# Designing a minibinder for a TlpA family disulfide reductase

How does a small helical protein grip a surface that mixes greasy side chains, charged side chains and exposed backbone? Burying hydrocarbon is favorable, but every polar group that gives up its water needs a new partner. That is the problem posed by our target, a TlpA family protein disulfide reductase from Bacteroides intestinalis.

Here is the target sequence: MLKNNRFITKLLSVQEGSNFVDSKVELPDSTKVYLSDYIGKGHYVLVNIWASWCGACIAELPEIRNAGEKYASKNLKLLSISIDRDRKNWEKALKRLGLPWTQVLADYSFVNSYGINKIPVLMLISPDGIILKRNFSIEDLNRLFQNRKA

We start from this three-helix, 91-residue minibinder: MLTQKELDDQMFEVAYNMAVLDEDFEEFNPKEAEKKFKAFKKVYKKKLDAYLDADLKKREKILKELKKLVKEIEKYAEKVEKELEKEKEKQ

Predicted structure:
Amino acid sequence: MLKNNRFITKLLSVQEGSNFVDSKVELPDSTKVYLSDYIGKGHYVLVNIWASWCGACIAELPEIRNAGEKYASKNLKLLSISIDRDRKNWEKALKRLGLPWTQVLADYSFVNSYGINKIPVLMLISPDGIILKRNFSIEDLNRLFQNRKA
Amino acid sequence: MLTQKELDDQMFEVAYNMAVLDEDFEEFNPKEAEKKFKAFKKVYKKKLDAYLDADLKKREKILKELKKLVKEIEKYAEKVEKELEKEKEKQ
């Protein structure tokens, strides 16, 4: 039983071109929702996966915010998924950072399902829920989205 | 000196291993092991909170302490698992 979950993660990795895998997550008010409440709803979704202890994740947030504002007219919405296990640390970070887009908390079944072995991670998901890109930078996003026609 | 990215990568490993231990100790459920694991989690949380408040230099030191703590908990989990296997073999 111990440590077997790490090897299962490699077999369950979600790839570009696949449908996203739905997962139960929590809002900051503890409401339980599903990723499918925000993904596959007729808009592109830029997903960022982060945690309060991740300095590089926090340093990236201003660029993510700017991308969301810049590409809102191109049907892009933001979704931040935290993998913090200490909810109070996540809530404290949200209060300090002031992030005006959807914020959810996922458990490590999400981490395993998506084959995440480090953060930050960005994913771009199509309006119908197809993972278009993962493991890319905001600079890569700008090239991808600026080249897309409406 | 570790970079911010190297700290984040190693902290991910620490956090992931701690998540696995949480699940393992929920399944064990002997009262003594549960009590000791709860004490380990208190120390872990205190160190994690200190990590969040620390600058990069202090974060590297605290990360080393977190890695040692997780290894200590892993060794305890292995000991508990072996003891549970021995009890099953006697039955």
């Amino acid at each position: 039983m111990l440590k077997n979950n790490r090897f299962i993660t490699k077999l369950l990795s979600v790839q570009e071109g696949s449908n996203f895998v739905d997962s139960k997550v929590e809002l900051p008010d503890s409401t339980k929702v599903y990723l499918s409440d925000y993904i596959g709803k007729g808009h592109y979704v830029l997903v960022n996966i982060w945690a309060s202890w991740c300095g590089a994740c926090i340093a990236e947030l201003p660029e993510i915010r700017n991308a969301g504002e810049k590409y809102a007219s191109k049907n892009l919405k933001l979704l931040s998924i935290s993998i913090d296990r200490d909810r109070k640390n996540w809530e404290k970070a949200l209060k300090r950072l002031g992030l005006p887009w959807t914020q959810v908390l996922a458990d490590y079944s999400f981490v395993n399902s998506y084959g995440i072995n480090k953060i930050p991670v960005l994913m771009l998901i199509s309006p119908d829920g197809i993972i278009l890109k993962r493991n890319f930078s905001i600079e890569d996003l700008n090239r991808l989205f600026q080249n897309r026609k409406a | 000196m570790l970079t911010q990215k190297e700290l984040d990568d190693q902290m991910f490993e620490v956090a992931y291993n701690m998540a696995v231990l949480d699940e393992d100790f929920e399944e064990f459920n002997p009262k003594e092991a549960e009590k000791k694991f709860k004490a380990f989690k208190k120390v872990y949380k205190k160190k994690l909170d200190a990590y969040l408040d620390a600058d990069l230099k202090k974060r590297e030191k605290i990360l080393k302490e977190l890695k040692k703590l997780v290894k200590e908990i892993e060794k305890y989990a292995e000991k508990v698992e072996k003891e549970l296997e021995k009890e099953k073999e006697k039955q």

Every structure and outcome here is computed by a model, and none is measured. Each candidate is made from the best design so far, which we call the working design, and is compared with it. Target residues are always identified as such; all others belong to the binder.

## 1. Asp9Tyr and Tyr51Asn

We begin with Asp9Tyr in helix 1 and Tyr51Asn in helix 2, and predicted binding is much weaker. Asp9 only grazes target Lys118 and Ile119, whereas Tyr51 rests against target Trp53. The model cannot place this candidate reliably. Taking an aromatic neighbor away from the tryptophan is a plausible cause, but we cannot separate that from the added bulk at position 9.

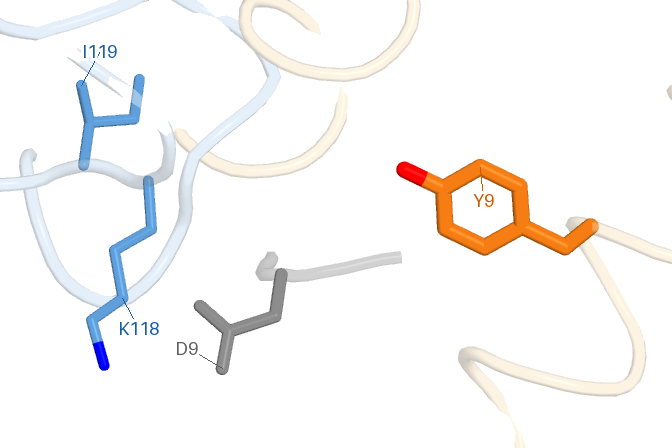
Asp9Tyr is overlaid on the working design's pose beside target Lys118 and Ile119, with the old side chain gray, the new one orange and target residues blue. Only one of the repeated predictions is pictured each time, with dashes for its possible hydrogen bonds; the description keeps to bonds found in a majority of the models.

## 2. Met18Ile

Met18Ile, in helix 1, ranks worse. The methionine has no persistent contact with the target, and isoleucine merely brushes target Arg85, so the contacts explain little. One possibility is that isoleucine, which branches close to the backbone, suits the helix less well.

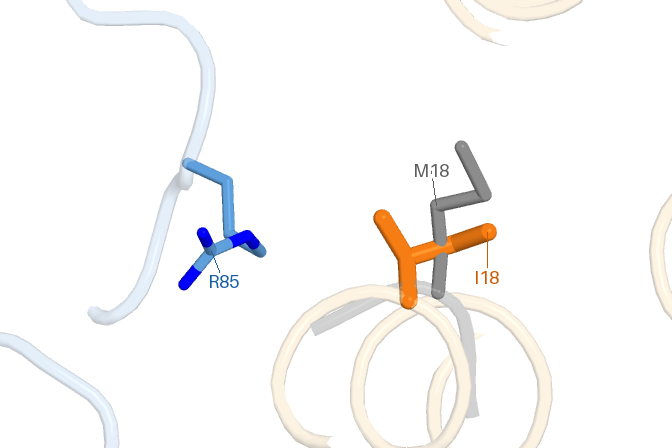
Met18Ile is shown with target Arg85.

## 3. Gln4Leu

With Gln4Leu, near the start of helix 1, predicted binding is essentially unchanged. Both side chains lie against target Gly55 and Ala56, which suggests that this contact has no need for glutamine's amide. We keep the starting design.

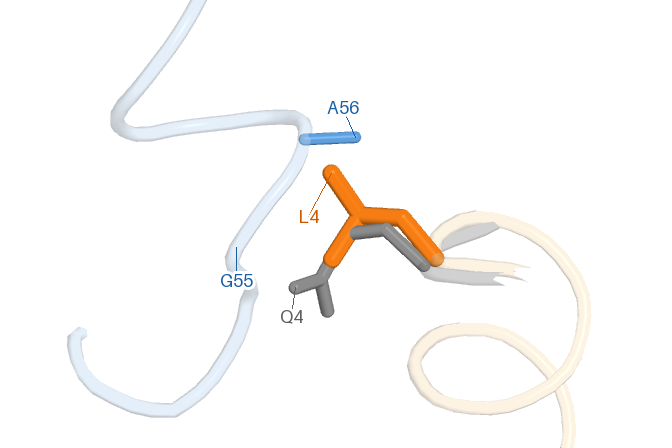
Gln4Leu appears beside target Gly55 and Ala56.

## 4. Asp9Asn and Phe12Lys

Now we combine Asp9Asn with Phe12Lys, and the candidate is expected to be a far weaker binder. Asp9 is peripheral, but Phe12, in the middle of helix 1, nestles among target Trp53, Ile83 and the loop from Ile116 to Ile119. After the mutations, no convincing complex emerges. The lysine is the likelier culprit, since it brings a charge into largely hydrophobic surroundings, though it is not tested alone.

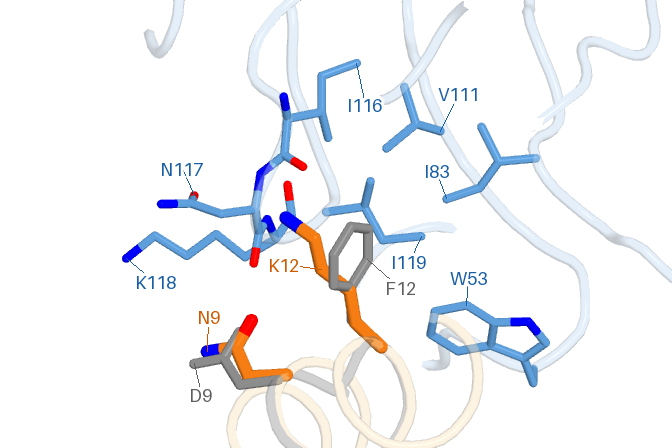
Phe12Lys and Asp9Asn are overlaid on the working design's pose near target Trp53, Ile83, Val111 and Ile116 through Ile119.

## 5. Gln4Leu and Tyr16Asp

Pairing Gln4Leu with Tyr16Asp is predicted to weaken binding greatly. Leu4 keeps the contacts of Gln4 and makes no difference alone, so suspicion falls on position 16 in helix 1. Tyrosine there lies against target Tyr108, Val111 and Asn112, and hydrogen-bonds to that asparagine.

Aspartate instead forms a salt bridge with target Lys10 and a hydrogen bond with target Tyr108, which it still touches. Elsewhere, Val20 meets target Arg6 and Glu74 pairs with target Lys3. Apparently these new contacts cannot replace the ring's broad packing surface.

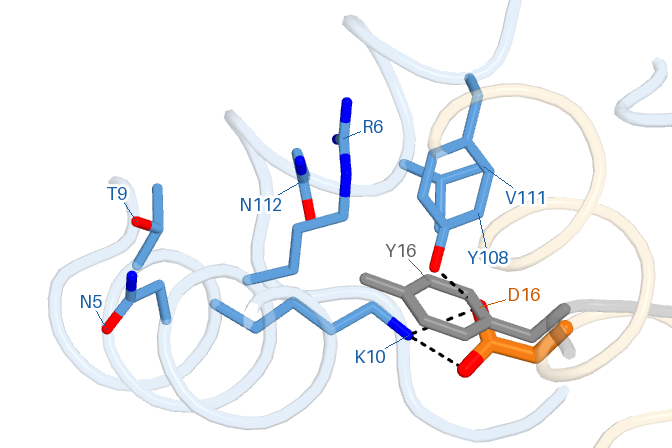
Tyr16Asp is shown with target residues including Lys10, Tyr108, Val111 and Asn112.

## 6. Phe12His and Asp53Asn

The candidate carrying Phe12His and Asp53Asn ranks worse. Histidine touches target Trp53, Tyr108 and Asn117 and hydrogen-bonds to the backbone of target Ile116, but gives up phenylalanine's packing against target Ile83, Lys118 and Ile119. In helix 2, position 53 loses a faint contact with target Lys92.

Other contacts shift too. Asp9 and Asp49 gain salt bridges to target Lys118 and Lys92, respectively, while Lys45 loses its bridge to target Asp86 and Leu48 leaves target Trp53. A smaller, more polar ring probably fills the space less well, although either mutation could contribute.

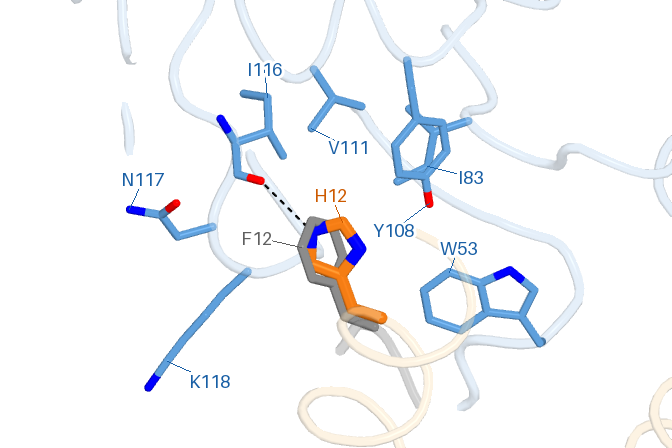
Phe12His is drawn among target residues including Trp53, Ile83, Tyr108, Ile116 and Asn117.

## 7. Asp8Thr and Asn17Val

With Asp8Thr and Asn17Val, both in helix 1, predicted binding is far weaker. Asp8 sits against target Cys54 and hydrogen-bonds to the backbone of target Gly55 and Ala56. Threonine keeps the bond to the alanine but loses the one to the glycine, and Tyr16 stops packing against target Asn112. Position 17 makes no lasting target contact in either form. That points toward position 8, although valine could also unsettle the helix.

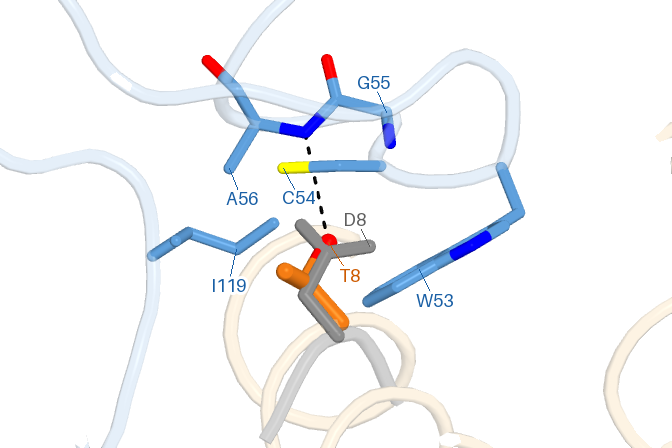
Asp8Thr is shown with target Trp53, Cys54, Gly55, Ala56 and Ile119.

## 8. Asp8Asn

Asp8Asn on its own ranks far worse. The model finds no dependable binding arrangement, even though asparagine is nearly the same shape as aspartate. Why might that be? Target Gly55 and Ala56 begin a helix, where exposed backbone NH groups typically welcome a negative charge. A carboxylate can cap that helix end, and we infer that neutral side chains are poor substitutes.

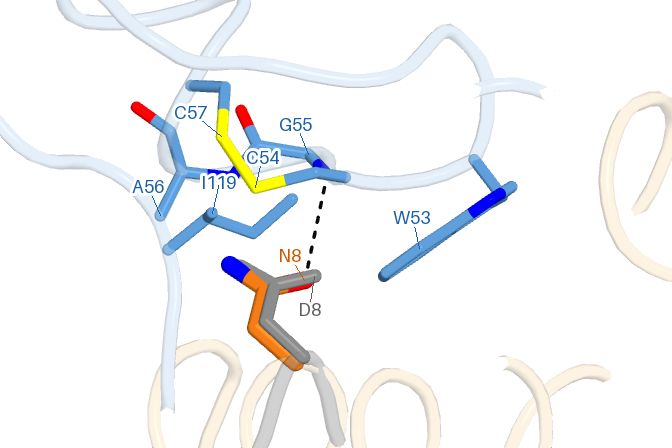
Asp8Asn appears with target Trp53 through Cys57 and Ile119.

## 9. Gln4Leu and Leu52Ile

Gln4Leu together with Leu52Ile is predicted to strengthen binding. Both positions keep their partners: Leu4 lies against target Gly55 and Ala56, and Ile52, in helix 2, against target Trp53 and Asn89. The gains appear elsewhere, as Asp53 forms a salt bridge with target Lys92 and Arg59, in helix 3, hydrogen-bonds to the backbone of target Trp53.

Because Gln4Leu alone is neutral, isoleucine is the likelier source, perhaps through a small change in how the helices settle, although the mutations may cooperate. Both go into the working design.

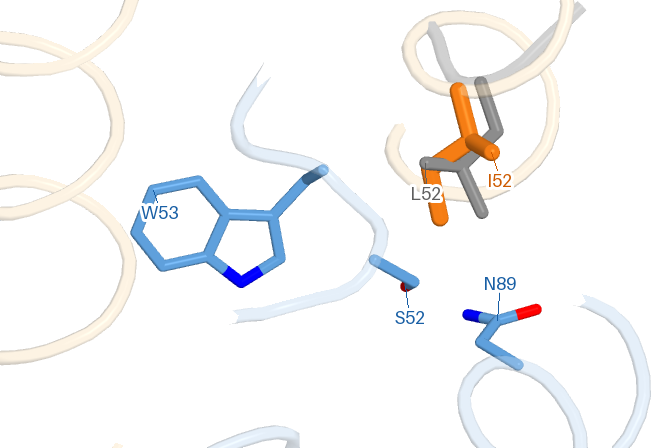
Leu52Ile is shown beside target Ser52, Trp53 and Asn89.

## 10. Lys41Asp

Lys41Asp reverses a charge in helix 2, and predicted binding is stronger. Lysine has no regular partner on the target, whereas aspartate forms a salt bridge with target Arg85. Meanwhile Ala19 loses touch with that arginine, and the bridges from Lys45 to target Asp86 and from Asp53 to target Lys92 disappear. Replacing a positive charge near the arginine with a group that can bond to it seems to outweigh those losses. We carry Asp41 forward.

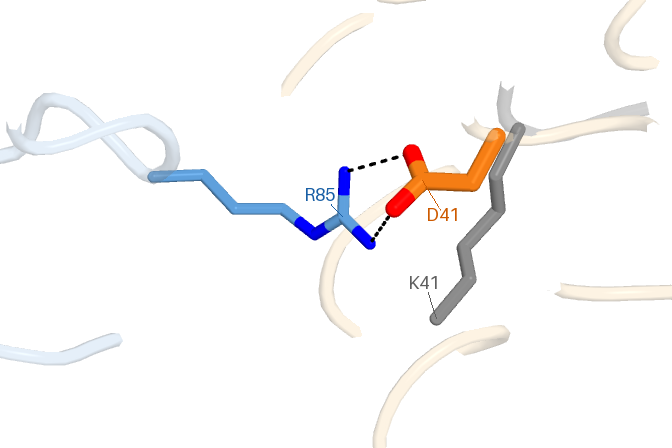
Lys41Asp is drawn with target Arg85.

## 11. Asp41Asn

At the same position, Asp41Asn ranks about the same. The salt bridge to target Arg85 becomes a hydrogen bond, so a negative charge appears optional here. What matters may be offering the arginine an acceptor, removing the lysine, or both. The working design keeps Asp41.

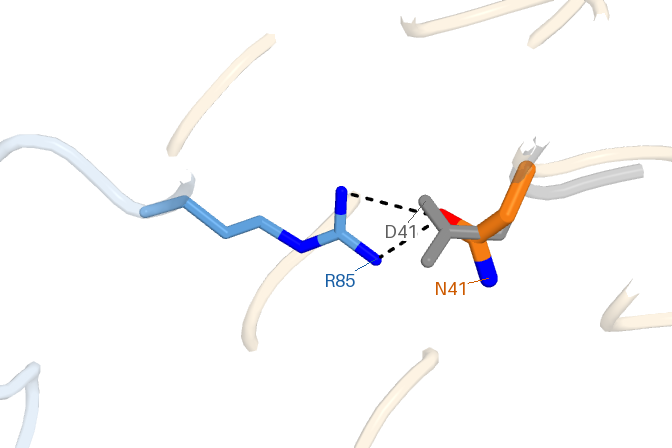
Asp41Asn is shown next to target Arg85.

## 12. Leu48Tyr

Leu48Tyr, in helix 2, is expected to give a weaker binder. Leucine rests against target Trp53. Tyrosine keeps that contact, reaches target Asn89 and hydrogen-bonds to target Trp53 and Asp84, while Lys45 comes away from target Asp86. The added contacts do not explain the decline. Perhaps the larger ring crowds its neighbors, or its hydroxyl gains too little in return for shedding water.

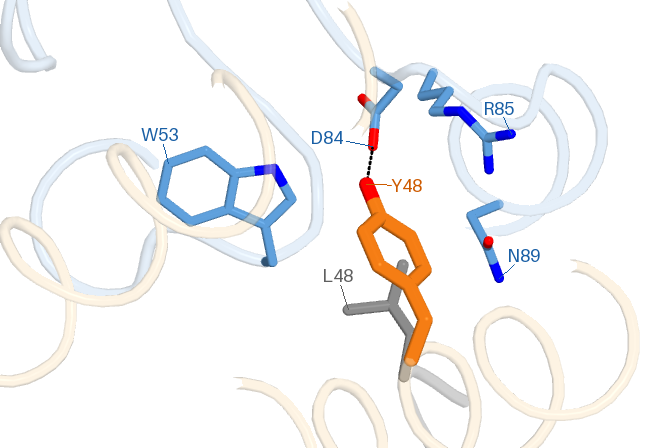
Leu48Tyr appears among target Trp53, Asp84, Arg85 and Asn89.

## 13. Tyr16Asp and Glu81Gly

When Tyr16Asp comes with Glu81Gly, the candidate ranks far worse. In the working design, Tyr16 touches target Phe7, Tyr108 and Val111 and hydrogen-bonds to target Asn112, while Glu81, in helix 3, has no consistent target contact. The candidate's placement is too uncertain to interpret. Glycine may destabilize its helix, but both candidates with Asp16 fare badly, which suggests that losing the tyrosine is costly.

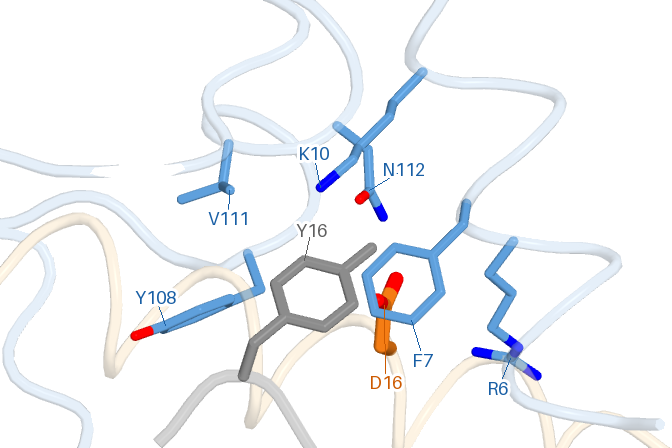
Tyr16Asp is overlaid on the working design's pose near target residues including Phe7, Tyr108, Val111 and Asn112.

## 14. Asp8Ala and Tyr44Leu

Asp8Ala plus Tyr44Leu is predicted to weaken binding sharply. No trustworthy complex results, so we reason from the old contacts. Tyr44, in helix 2, only skims target Arg85, whereas Asp8 makes hydrogen bonds to target Gly55 and Ala56 that a methyl group cannot. This fits the helix-capping explanation, although Tyr44Leu may add to the loss.

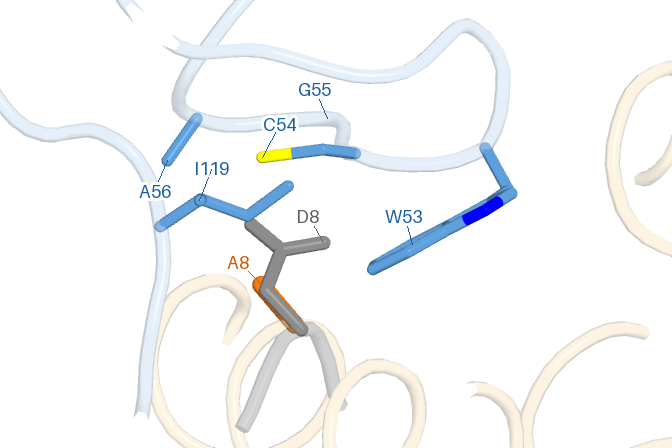
Asp8Ala is overlaid on the working design's pose beside target Trp53 through Ala56 and Ile119.

## 15. Asp9Asn

Asp9Asn alone leaves predicted binding about where it is. Either side chain makes only glancing contact with target Lys118, and we keep Asp9. This tolerance supports Phe12Lys as the cause of the loss in candidate 4, with the caveat that the working design has since changed.

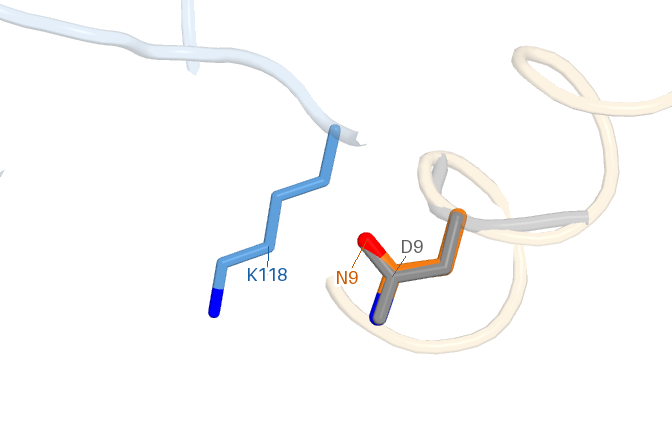
Asp9Asn is shown with target Lys118.

## What this target wants from a binder

The best design carries Gln4Leu, Lys41Asp and Leu52Ile. It ranks better than the starting design, and its interface is predicted with confidence.

Here is its sequence: MLTLKELDDQMFEVAYNMAVLDEDFEEFNPKEAEKKFKAFDKVYKKKLDAYIDADLKKREKILKELKKLVKEIEKYAEKVEKELEKEKEKQ

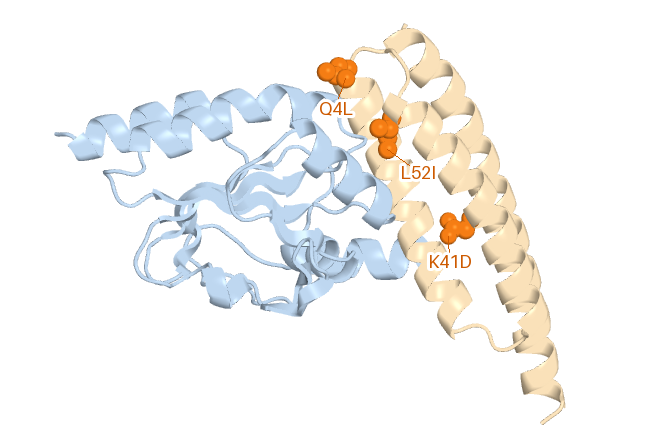
The whole final complex shows the target in pale blue and the binder in pale orange, with Leu4, Asp41 and Ile52 as orange spheres.

The predictions favor anchors along helix 1. Position 8 calls for aspartate against the backbone of target Gly55 and Ala56. Judging from paired mutations, position 12 suits phenylalanine among target Trp53, Ile83 and Ile119, and position 16 suits tyrosine across target Phe7, Tyr108 and Val111.

Around target Trp53, they favor a largely hydrophobic rim of Met11, Ala15, Leu48, Tyr51 and Ile52, with Arg59 reaching the tryptophan's backbone. Near target Arg85, they favor aspartate or asparagine at position 41 over lysine. Glu13, Asp22 and Glu23 also pair with target Lys3, Arg85 and Arg6, respectively, though their contributions are untested. Position 4 accepts glutamine or leucine, and position 9 aspartate or asparagine.

The predictions argue against neutralizing position 8, putting charged or more polar residues at 12 or 16, and using isoleucine at 18 or tyrosine at 48. They favor keeping the acidic cap and the aromatic packing intact, even when a mutation offers extra hydrogen bonds or salt bridges in exchange.